The starting design is a 69-residue minibinder with three helices, modelled against an SRPBCC domain-containing protein from Pseudotabrizicola.

Target sequence: MSGRTITLSRLIAAPVARVWRCWTDPTLLPQWFGPEGFTCQTHEIDLRQGGHWIFDMTGPDGKVWPNRHRYTRMEAPHRLEFLLDSGADDEAASEVVMTLTAEGDATRIRYAMTFPSLAARSMAVGFGAVDLGHQTLAKLSVMASTGSLAR

Starting binder: QELDFSEYEYGGMFMYARIQRAIRRVNPGYGELLEELAEAEDLEEFVRKMRKRMSPEDYRRVIEELRSQ

This is the structural model for those sequences.
Amino acid sequence: MSGRTITLSRLIAAPVARVWRCWTDPTLLPQWFGPEGFTCQTHEIDLRQGGHWIFDMTGPDGKVWPNRHRYTRMEAPHRLEFLLDSGADDEAASEVVMTLTAEGDATRIRYAMTFPSLAARSMAVGFGAVDLGHQTLAKLSVMASTGSLAR
Amino acid sequence: QELDFSEYEYGGMFMYARIQRAIRRVNPGYGELLEELAEAEDLEEFVRKMRKRMSPEDYRRVIEELRSQ
Repeated sequence: MSGRTITLSRLIAAPVARVWRCWTDPTLLPQWFGPEGFTCQTHEIDLRQGGHWIFDMTGPDGKVWPNRHRYTRMEAPHRLEFLLDSGADDEAASEVVMTLTAEGDATRIRYAMTFPSLAARSMAVGFGAVDLGHQTLAKLSVMASTGSLAR
Repeated sequence: QELDFSEYEYGGMFMYARIQRAIRRVNPGYGELLEELAEAEDLEEFVRKMRKRMSPEDYRRVIEELRSQ
């Protein structure tokens, strides 16, 4: 396993197509993305291969964190890849690979983030990135499994 | 004067990039140090290498730069 990668996995009680829609519908993604207590404020959103999502994430203490996703691969409904950074000049991006696999009527999500260096990963882990990532996937699970998406 | 790491909980995944930028802004001559820092396996090792390899003045300026971001 690469020393620069964090991998999260979760079984979501929803079909693959429903989980995929949560990631690729611009009215849905900003509603759930981020750890518990965080909200997204979208500046630009174009969820397609070659598109981007430029947004601020605001924490429960009111602190604002600029975020940029640049979508490099979008293969519906199973695979999404994007570069993640803060949008600052000269910043090396992290690479995210997200996959969805059917397990019966449920979906196995695998979310792998590869940092630009060992030090970048070490700092992220030390500040709680694994726990915060699990919180984010828990919010996805709730969004995907609610009846509002089934309509 | 001291960094309050509680301010960086969510931002921890961007912390390394912020430090790299601060070092470059203070003194662009630290390219070799930045390469060595990229291999640090924890925060203690990272900070120790910064303190050892940077002049005290540059280290102080990096801390000031990080506070202004």

Helix 1 supplies most of the contacts. Its Tyr10 lies against the target's Pro35, Phe38, Met57 and Trp65, and its Phe14 covers target Asn67 and Leu84 through Ser86. The binder's Tyr16, Ile19 and Phe46 meet a target helix bearing Ala119, Ala120 and Met123, while the backbone around binder Ala38 hydrogen-bonds to the start of that helix.

All structures and outcomes here are computed, not measured, with each swap judged by how a predicted interface scores. Each mutant is made from the best design so far, called the parent sequence.

## Mutant 1: E7K and R21W

Binder Glu7 only grazes the target's Lys63 and Trp65, while Arg21 touches target Ala88 and forms a salt bridge with Glu91. The mutant is inferior by the score. No reliable pose emerges, so the lost salt bridge is only a plausible cause, inseparable from the charge reversal at position 7.

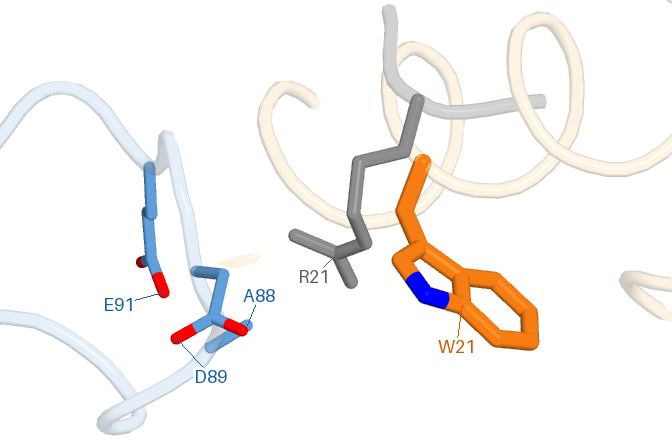
R21W near target Ala88, Asp89 and Glu91, with the old side chain gray, the new one orange and target residues blue. Each close-up shows one of several predicted models, with close polar atoms joined by dashes; the text goes by what most predictions agree on, which may be fewer bonds.

## Mutant 2: G11L and F46P

Binder Gly11 brushes target Trp65, and Phe46, in helix 3, rests on target Ala119 and Met123. The modelled interface deteriorates sharply, and the binder cannot be placed with confidence. Proline removes an aromatic ring and lacks the amide hydrogen a helix needs, making it the likelier culprit.

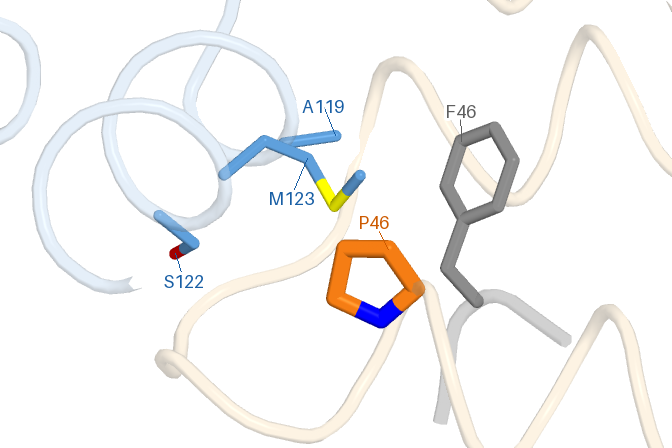
F46P beside target Ala119, Ser122 and Met123.

## Mutant 3: Y16W

Binder Tyr16 sits against the target's Ala119 and Ala120. With tryptophan here the design is far superior by the score, and it becomes the parent sequence.

Trp16 keeps both alanine contacts, reaches target Ser117 and Met123, and hydrogen-bonds to the serine. Small alanines probably leave room for the broad indole, which offers both nonpolar surface and a hydrogen-bond donor. Elsewhere, binder Met13 gains target Met113, and binder Leu43 gains Met123.

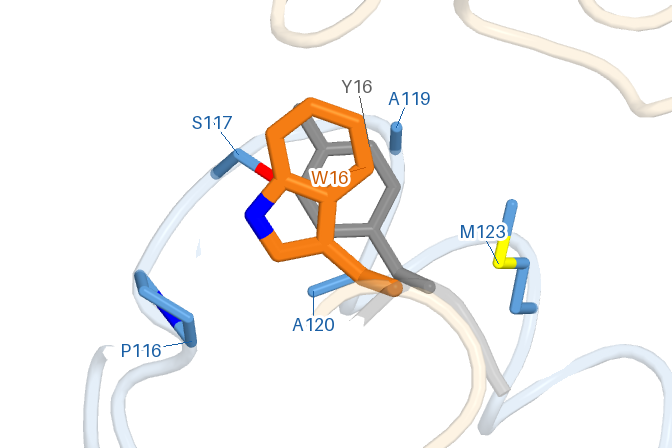
Y16W among target Ser117, Ala119, Ala120 and Met123.

## Mutant 4: E9K and F46K

Binder Glu9 makes marginal contact with target Phe127, and Phe46 leans on target Ala119 and Met123. The mutant proves far inferior by the score and yields no dependable pose. A charged lysine is probably a poor match for this nonpolar patch, although E9K may contribute.

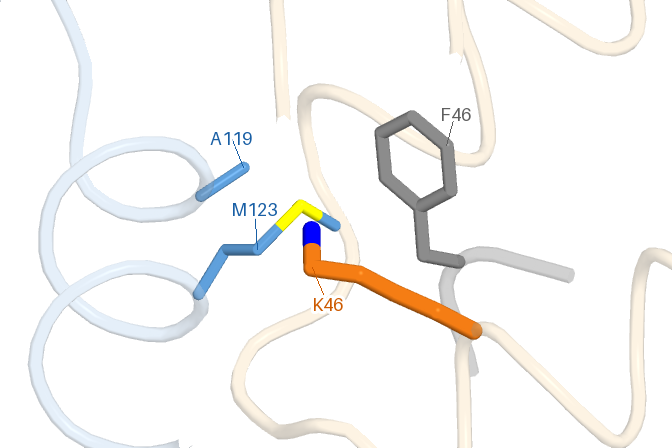
F46K with target Ala119 and Met123.

## Mutant 5: G11F and A40V

Binder Gly11 scarcely reaches target Trp65, while Ala40 shares a backbone hydrogen bond with target Ala119. The modelled interface improves, and both swaps join Y16W in the parent sequence.

Phe11 now lies against Trp65, whereas Val40 loses the hydrogen bond and only skims the target. Binder Tyr8 gains target Phe127, and binder Leu43 gains Ser122. Aromatic packing could explain the gain, but neither swap is tested alone.

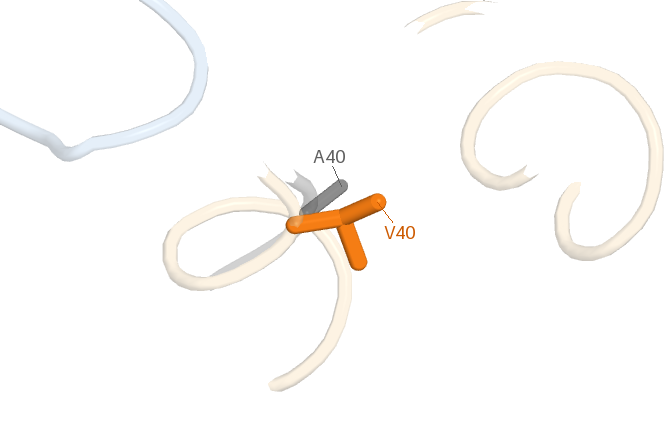
A40V, with no target residue close enough to draw.

## Mutant 6: M13L and M15L

Binder Met13 contacts target Met113 and Phe115, and Met15 contacts target Met123. The score is essentially unchanged, so the parent sequence stays. Leu13 keeps only Phe115, while Leu15 adds target Phe127. Binder Arg24 gains a salt bridge to target Asp90, and binder Phe5 loses Met123. These gains and losses may cancel.

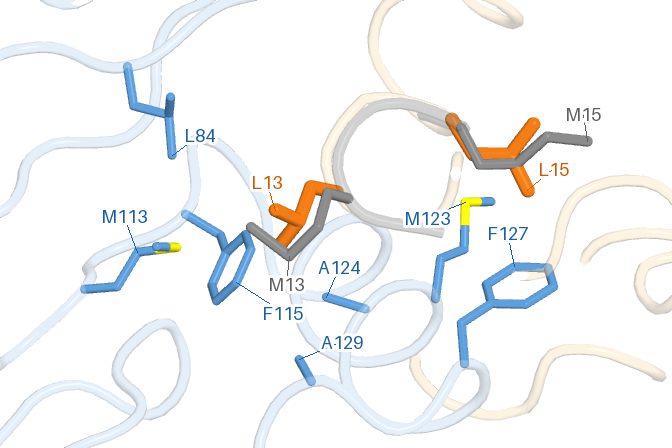
M13L and M15L near target Met113, Phe115, Met123 and Phe127.

## Mutant 7: F5L and F46Y

Both binder phenylalanines touch target Met123, and Phe46 also meets Ala119. Here the modelled interface deteriorates. The pose shifts, neither new residue holds a steady contact, and binder Tyr8, Tyr10 and Met13 each lose a partner. The smaller leucine or the added hydroxyl may upset how the binder seats on the target helix.

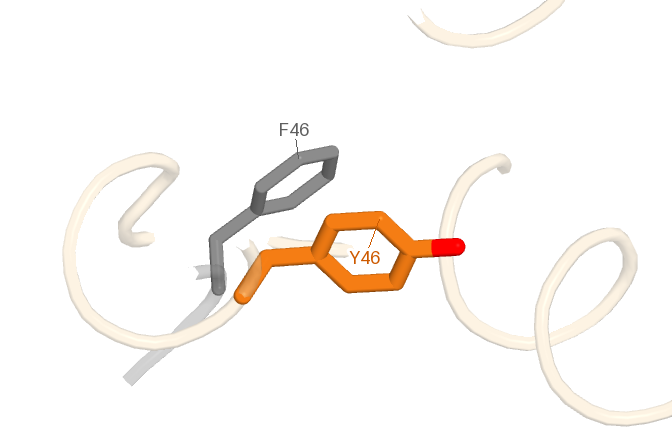
F46Y, with the old binder laid onto the new pose and no target residue near enough to draw.

## Mutant 8: E35K and F46Y

Binder Glu35 has no consistent target contact, while Phe46 covers target Ala119 and Met123. By the score, this pair is inferior to the parent sequence. Neither new side chain engages the target steadily, and binder Phe5, Tyr8 and Tyr10 lose contacts, though others form. Suspicion falls on F46Y, the swap shared with the previous mutant.

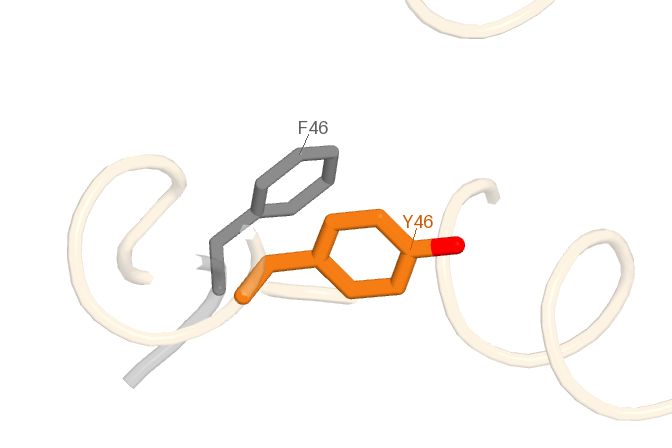
F46Y after overlaying the old binder on the new pose, with no target residue in drawing range.

## Mutant 9: F11G and M13F

Binder Phe11 rests on target Trp65, and Met13 on target Met113 and Phe115. The modelled interface holds about level, and neither swap is kept. Gly11 gives up most of the Trp65 contact, while Phe13 keeps both partners and adds target Ala129. Either the ring at position 11 matters little, or the new one at 13 compensates.

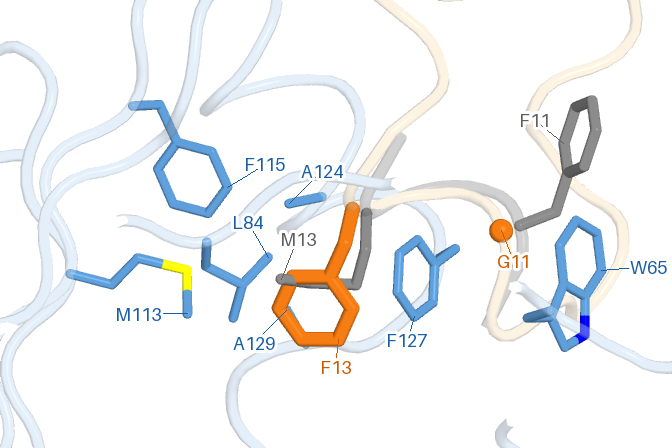
M13F and F11G with target Trp65, Met113, Phe115 and Ala129.

## Mutant 10: M13V and F14H

Binder Met13 reaches target Met113 and Phe115, while Phe14 spans target Asn67, Leu84, Asp85 and Ser86. The result is inferior by the score. Val13 loses Met113, and His14 hydrogen-bonds to Asn67 but loses Ser86. Both side chains are smaller, and the new bond apparently does not repay the reduced packing.

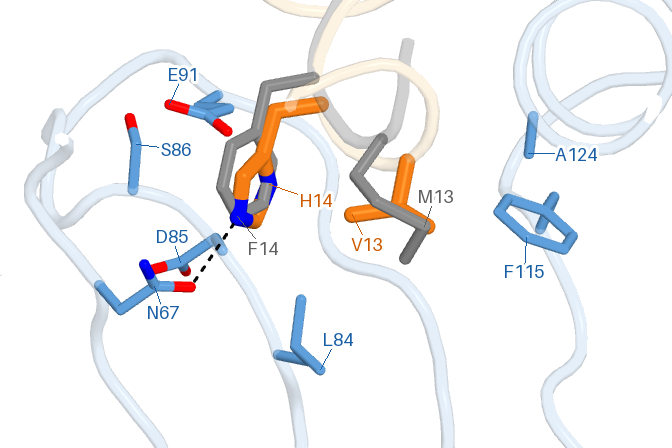
F14H and M13V near target Asn67, Leu84, Ser86 and Phe115.

## Mutant 11: E41H and F46Y

Binder Glu41 touches target Leu118 and hydrogen-bonds through its backbone to Ser122, while Phe46 meets target Ala119 and Met123. The modelled interface deteriorates greatly.

Both new residues preserve those contacts, so the local picture does not explain the drop. Elsewhere some contacts form, while binder Phe5, Tyr8 and Leu43 lose partners. Tyrosine at 46 may be unfavorable even when it reaches the target, though His41 could share the blame.

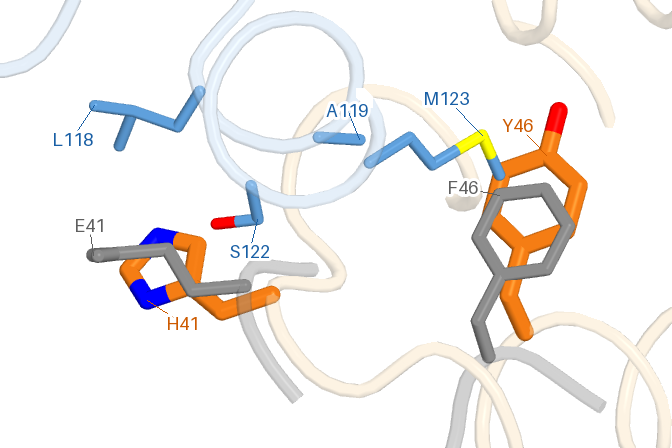
E41H and F46Y beside target Leu118, Ala119, Ser122 and Met123.

## Mutant 12: Y8F

Binder Tyr8, in a loop, lies against target Phe127. Removing its hydroxyl leaves the score about the same, and the parent sequence stands. Phe8 only grazes Phe127, suggesting that neither the hydroxyl nor close packing here is essential.

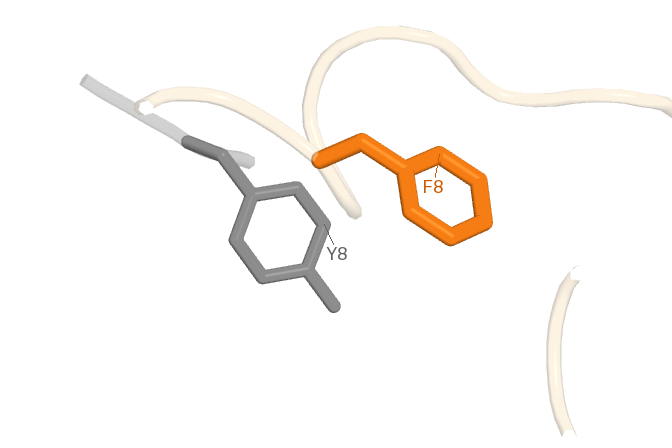
Y8F, with the old binder superposed on the new pose and no target residue close enough to show.

## Mutant 13: F11P and A38S

Binder Phe11 contacts target Trp65, and Ala38 bonds backbone to backbone with target Leu118 and Ala119. The mutant is comparable by the score and is not adopted. Pro11 still meets Trp65, and Ser38 retains the bonds, which need no particular side chain. Proline is probably tolerated because position 11 lies near the start of its helix.

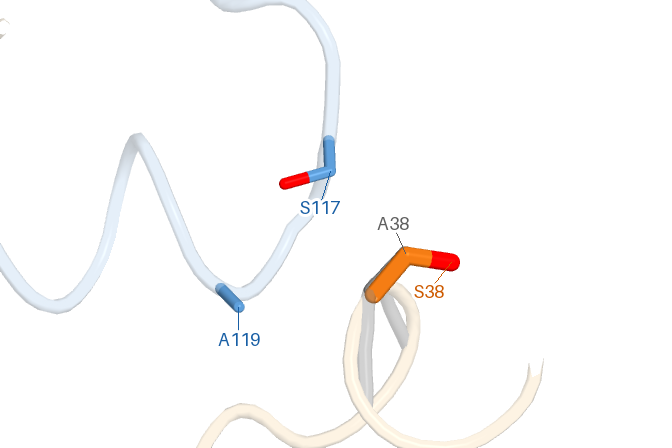
A38S near target Ser117 and Ala119.

## Mutant 14: F14R and E39K

Binder Phe14 covers target Asn67 and Leu84 through Ser86, whereas Glu39 just brushes target Leu118. A large deterioration of the modelled interface follows. Arg14 hydrogen-bonds to target Asn67 and the Pro66 backbone and keeps Ser86, but loses Leu84 and Asp85. As with histidine, polar bonds seem a poor trade for the phenyl ring, though E39K is not cleared.

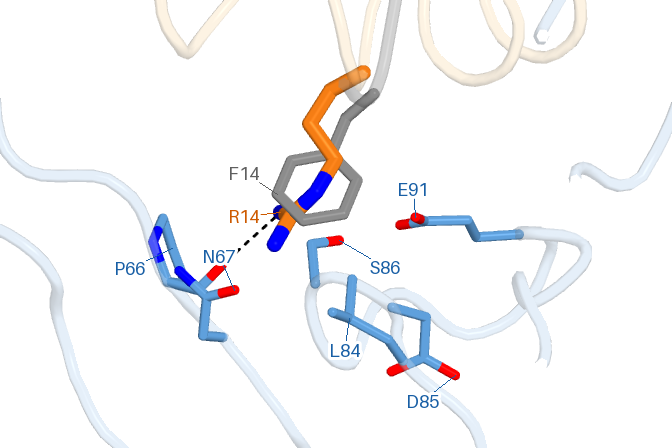
F14R with target Pro66, Asn67, Leu84, Asp85 and Ser86.

## Mutant 15: F11L and F46Q

Binder Phe11 adjoins target Trp65, and Phe46 adjoins target Ala119 and Met123. By the score, the mutant is far inferior. Leu11 keeps its partner, but Gln46 loses Met123, and binder Trp16 no longer packs against target Ser117. Since position 11 has tolerated varied residues, the polar glutamine is the likelier cause.

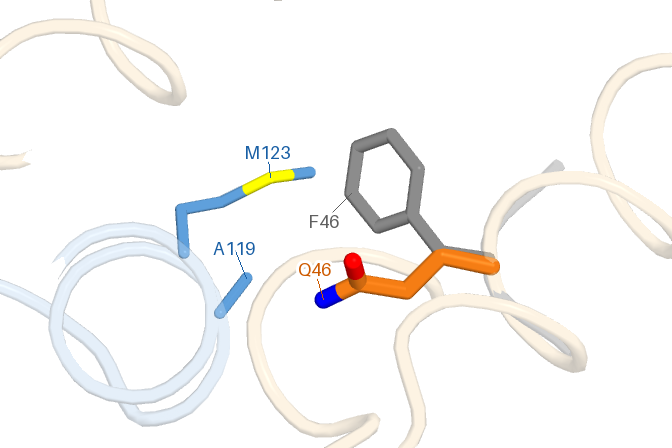
F46Q beside target Ala119 and Met123.

## Mutant 16: E9F and E41Q

Binder Glu9 skims target Pro60, Phe127 and Leu132, while Glu41 touches target Leu118 and bonds through its backbone to Ser122. The modelled interface neither improves nor deteriorates appreciably, so the parent sequence remains.

Phe9 settles against target Pro35, Ala129 and Leu132, and Gln41 keeps the backbone bond. Binder Phe5 and Ile19 lose target Met123, however, which may offset the new packing.

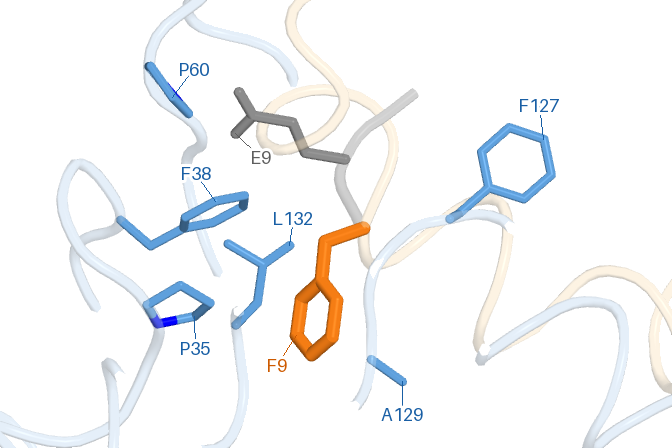
E9F among target Pro35, Phe127, Ala129 and Leu132.

## Mutant 17: W16A and L43P

Binder Trp16 hydrogen-bonds to target Ser117 and covers Ala119, Ala120 and Met123, while Leu43 meets target Ser122 and Met123. This mutant is far inferior by the score. Ala16 retains only the alanines, and Pro43 hardly reaches Met123. Both swaps strip packing from the same target helix, and proline may also disturb binder helix 3.

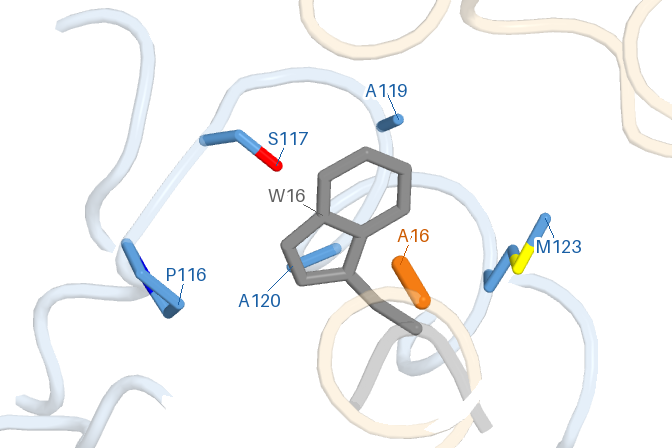
W16A near target Ser117, Ala119, Ala120 and Met123.

## Mutant 18: W16A

Now binder Trp16 is replaced alone, at its site against target Ser117, Ala119, Ala120 and Met123. The modelled interface deteriorates. Ala16 touches the last three but loses Ser117 and its hydrogen bond, supporting a role for the indole. The milder decline suggests that L43P added harm in the previous mutant.

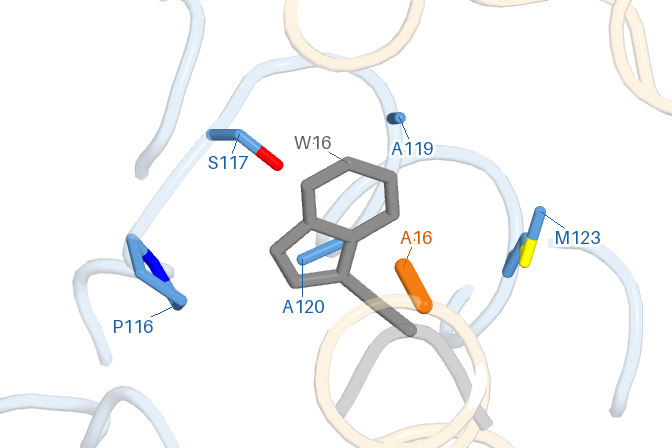
W16A with target Pro116, Ser117, Ala119, Ala120 and Met123.

## What the predictions favor

The best design is mutant 5, carrying G11F, Y16W and A40V. It is far superior to the start by the score, and its interface is confidently predicted.

Final binder: QELDFSEYEYFGMFMWARIQRAIRRVNPGYGELLEELAEVEDLEEFVRKMRKRMSPEDYRRVIEELRSQ

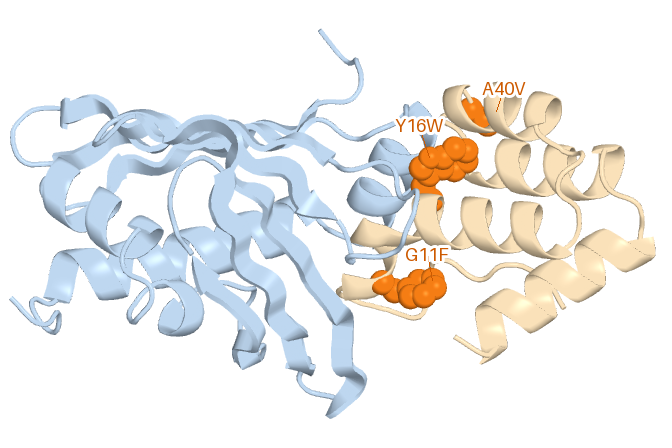
The final complex, with the target pale blue, the binder pale orange and side chains that differ from the start as orange spheres.

The predictions favor large nonpolar side chains around the target's Ala119, Ala120 and Met123. Tryptophan at binder position 16, which also bonds to target Ser117, has the clearest support because single swaps test it. Phenylalanine appears preferred at 46 and at 14, where it covers target Leu84 and its neighbors. Every mutant replacing either is inferior, though each carries a second swap.

Binder Leu43, Tyr10 and the backbone bonds from positions 38 and 41 round out the modelled interface, although Tyr10 is never varied. Position 13 appears to accept methionine, leucine or phenylalanine, and positions 8, 9, 11 and 15 show some latitude. The predictions argue against shrinking Trp16, placing proline in helix 3, or making positions 14 and 46 more polar, even by a single hydroxyl at 46.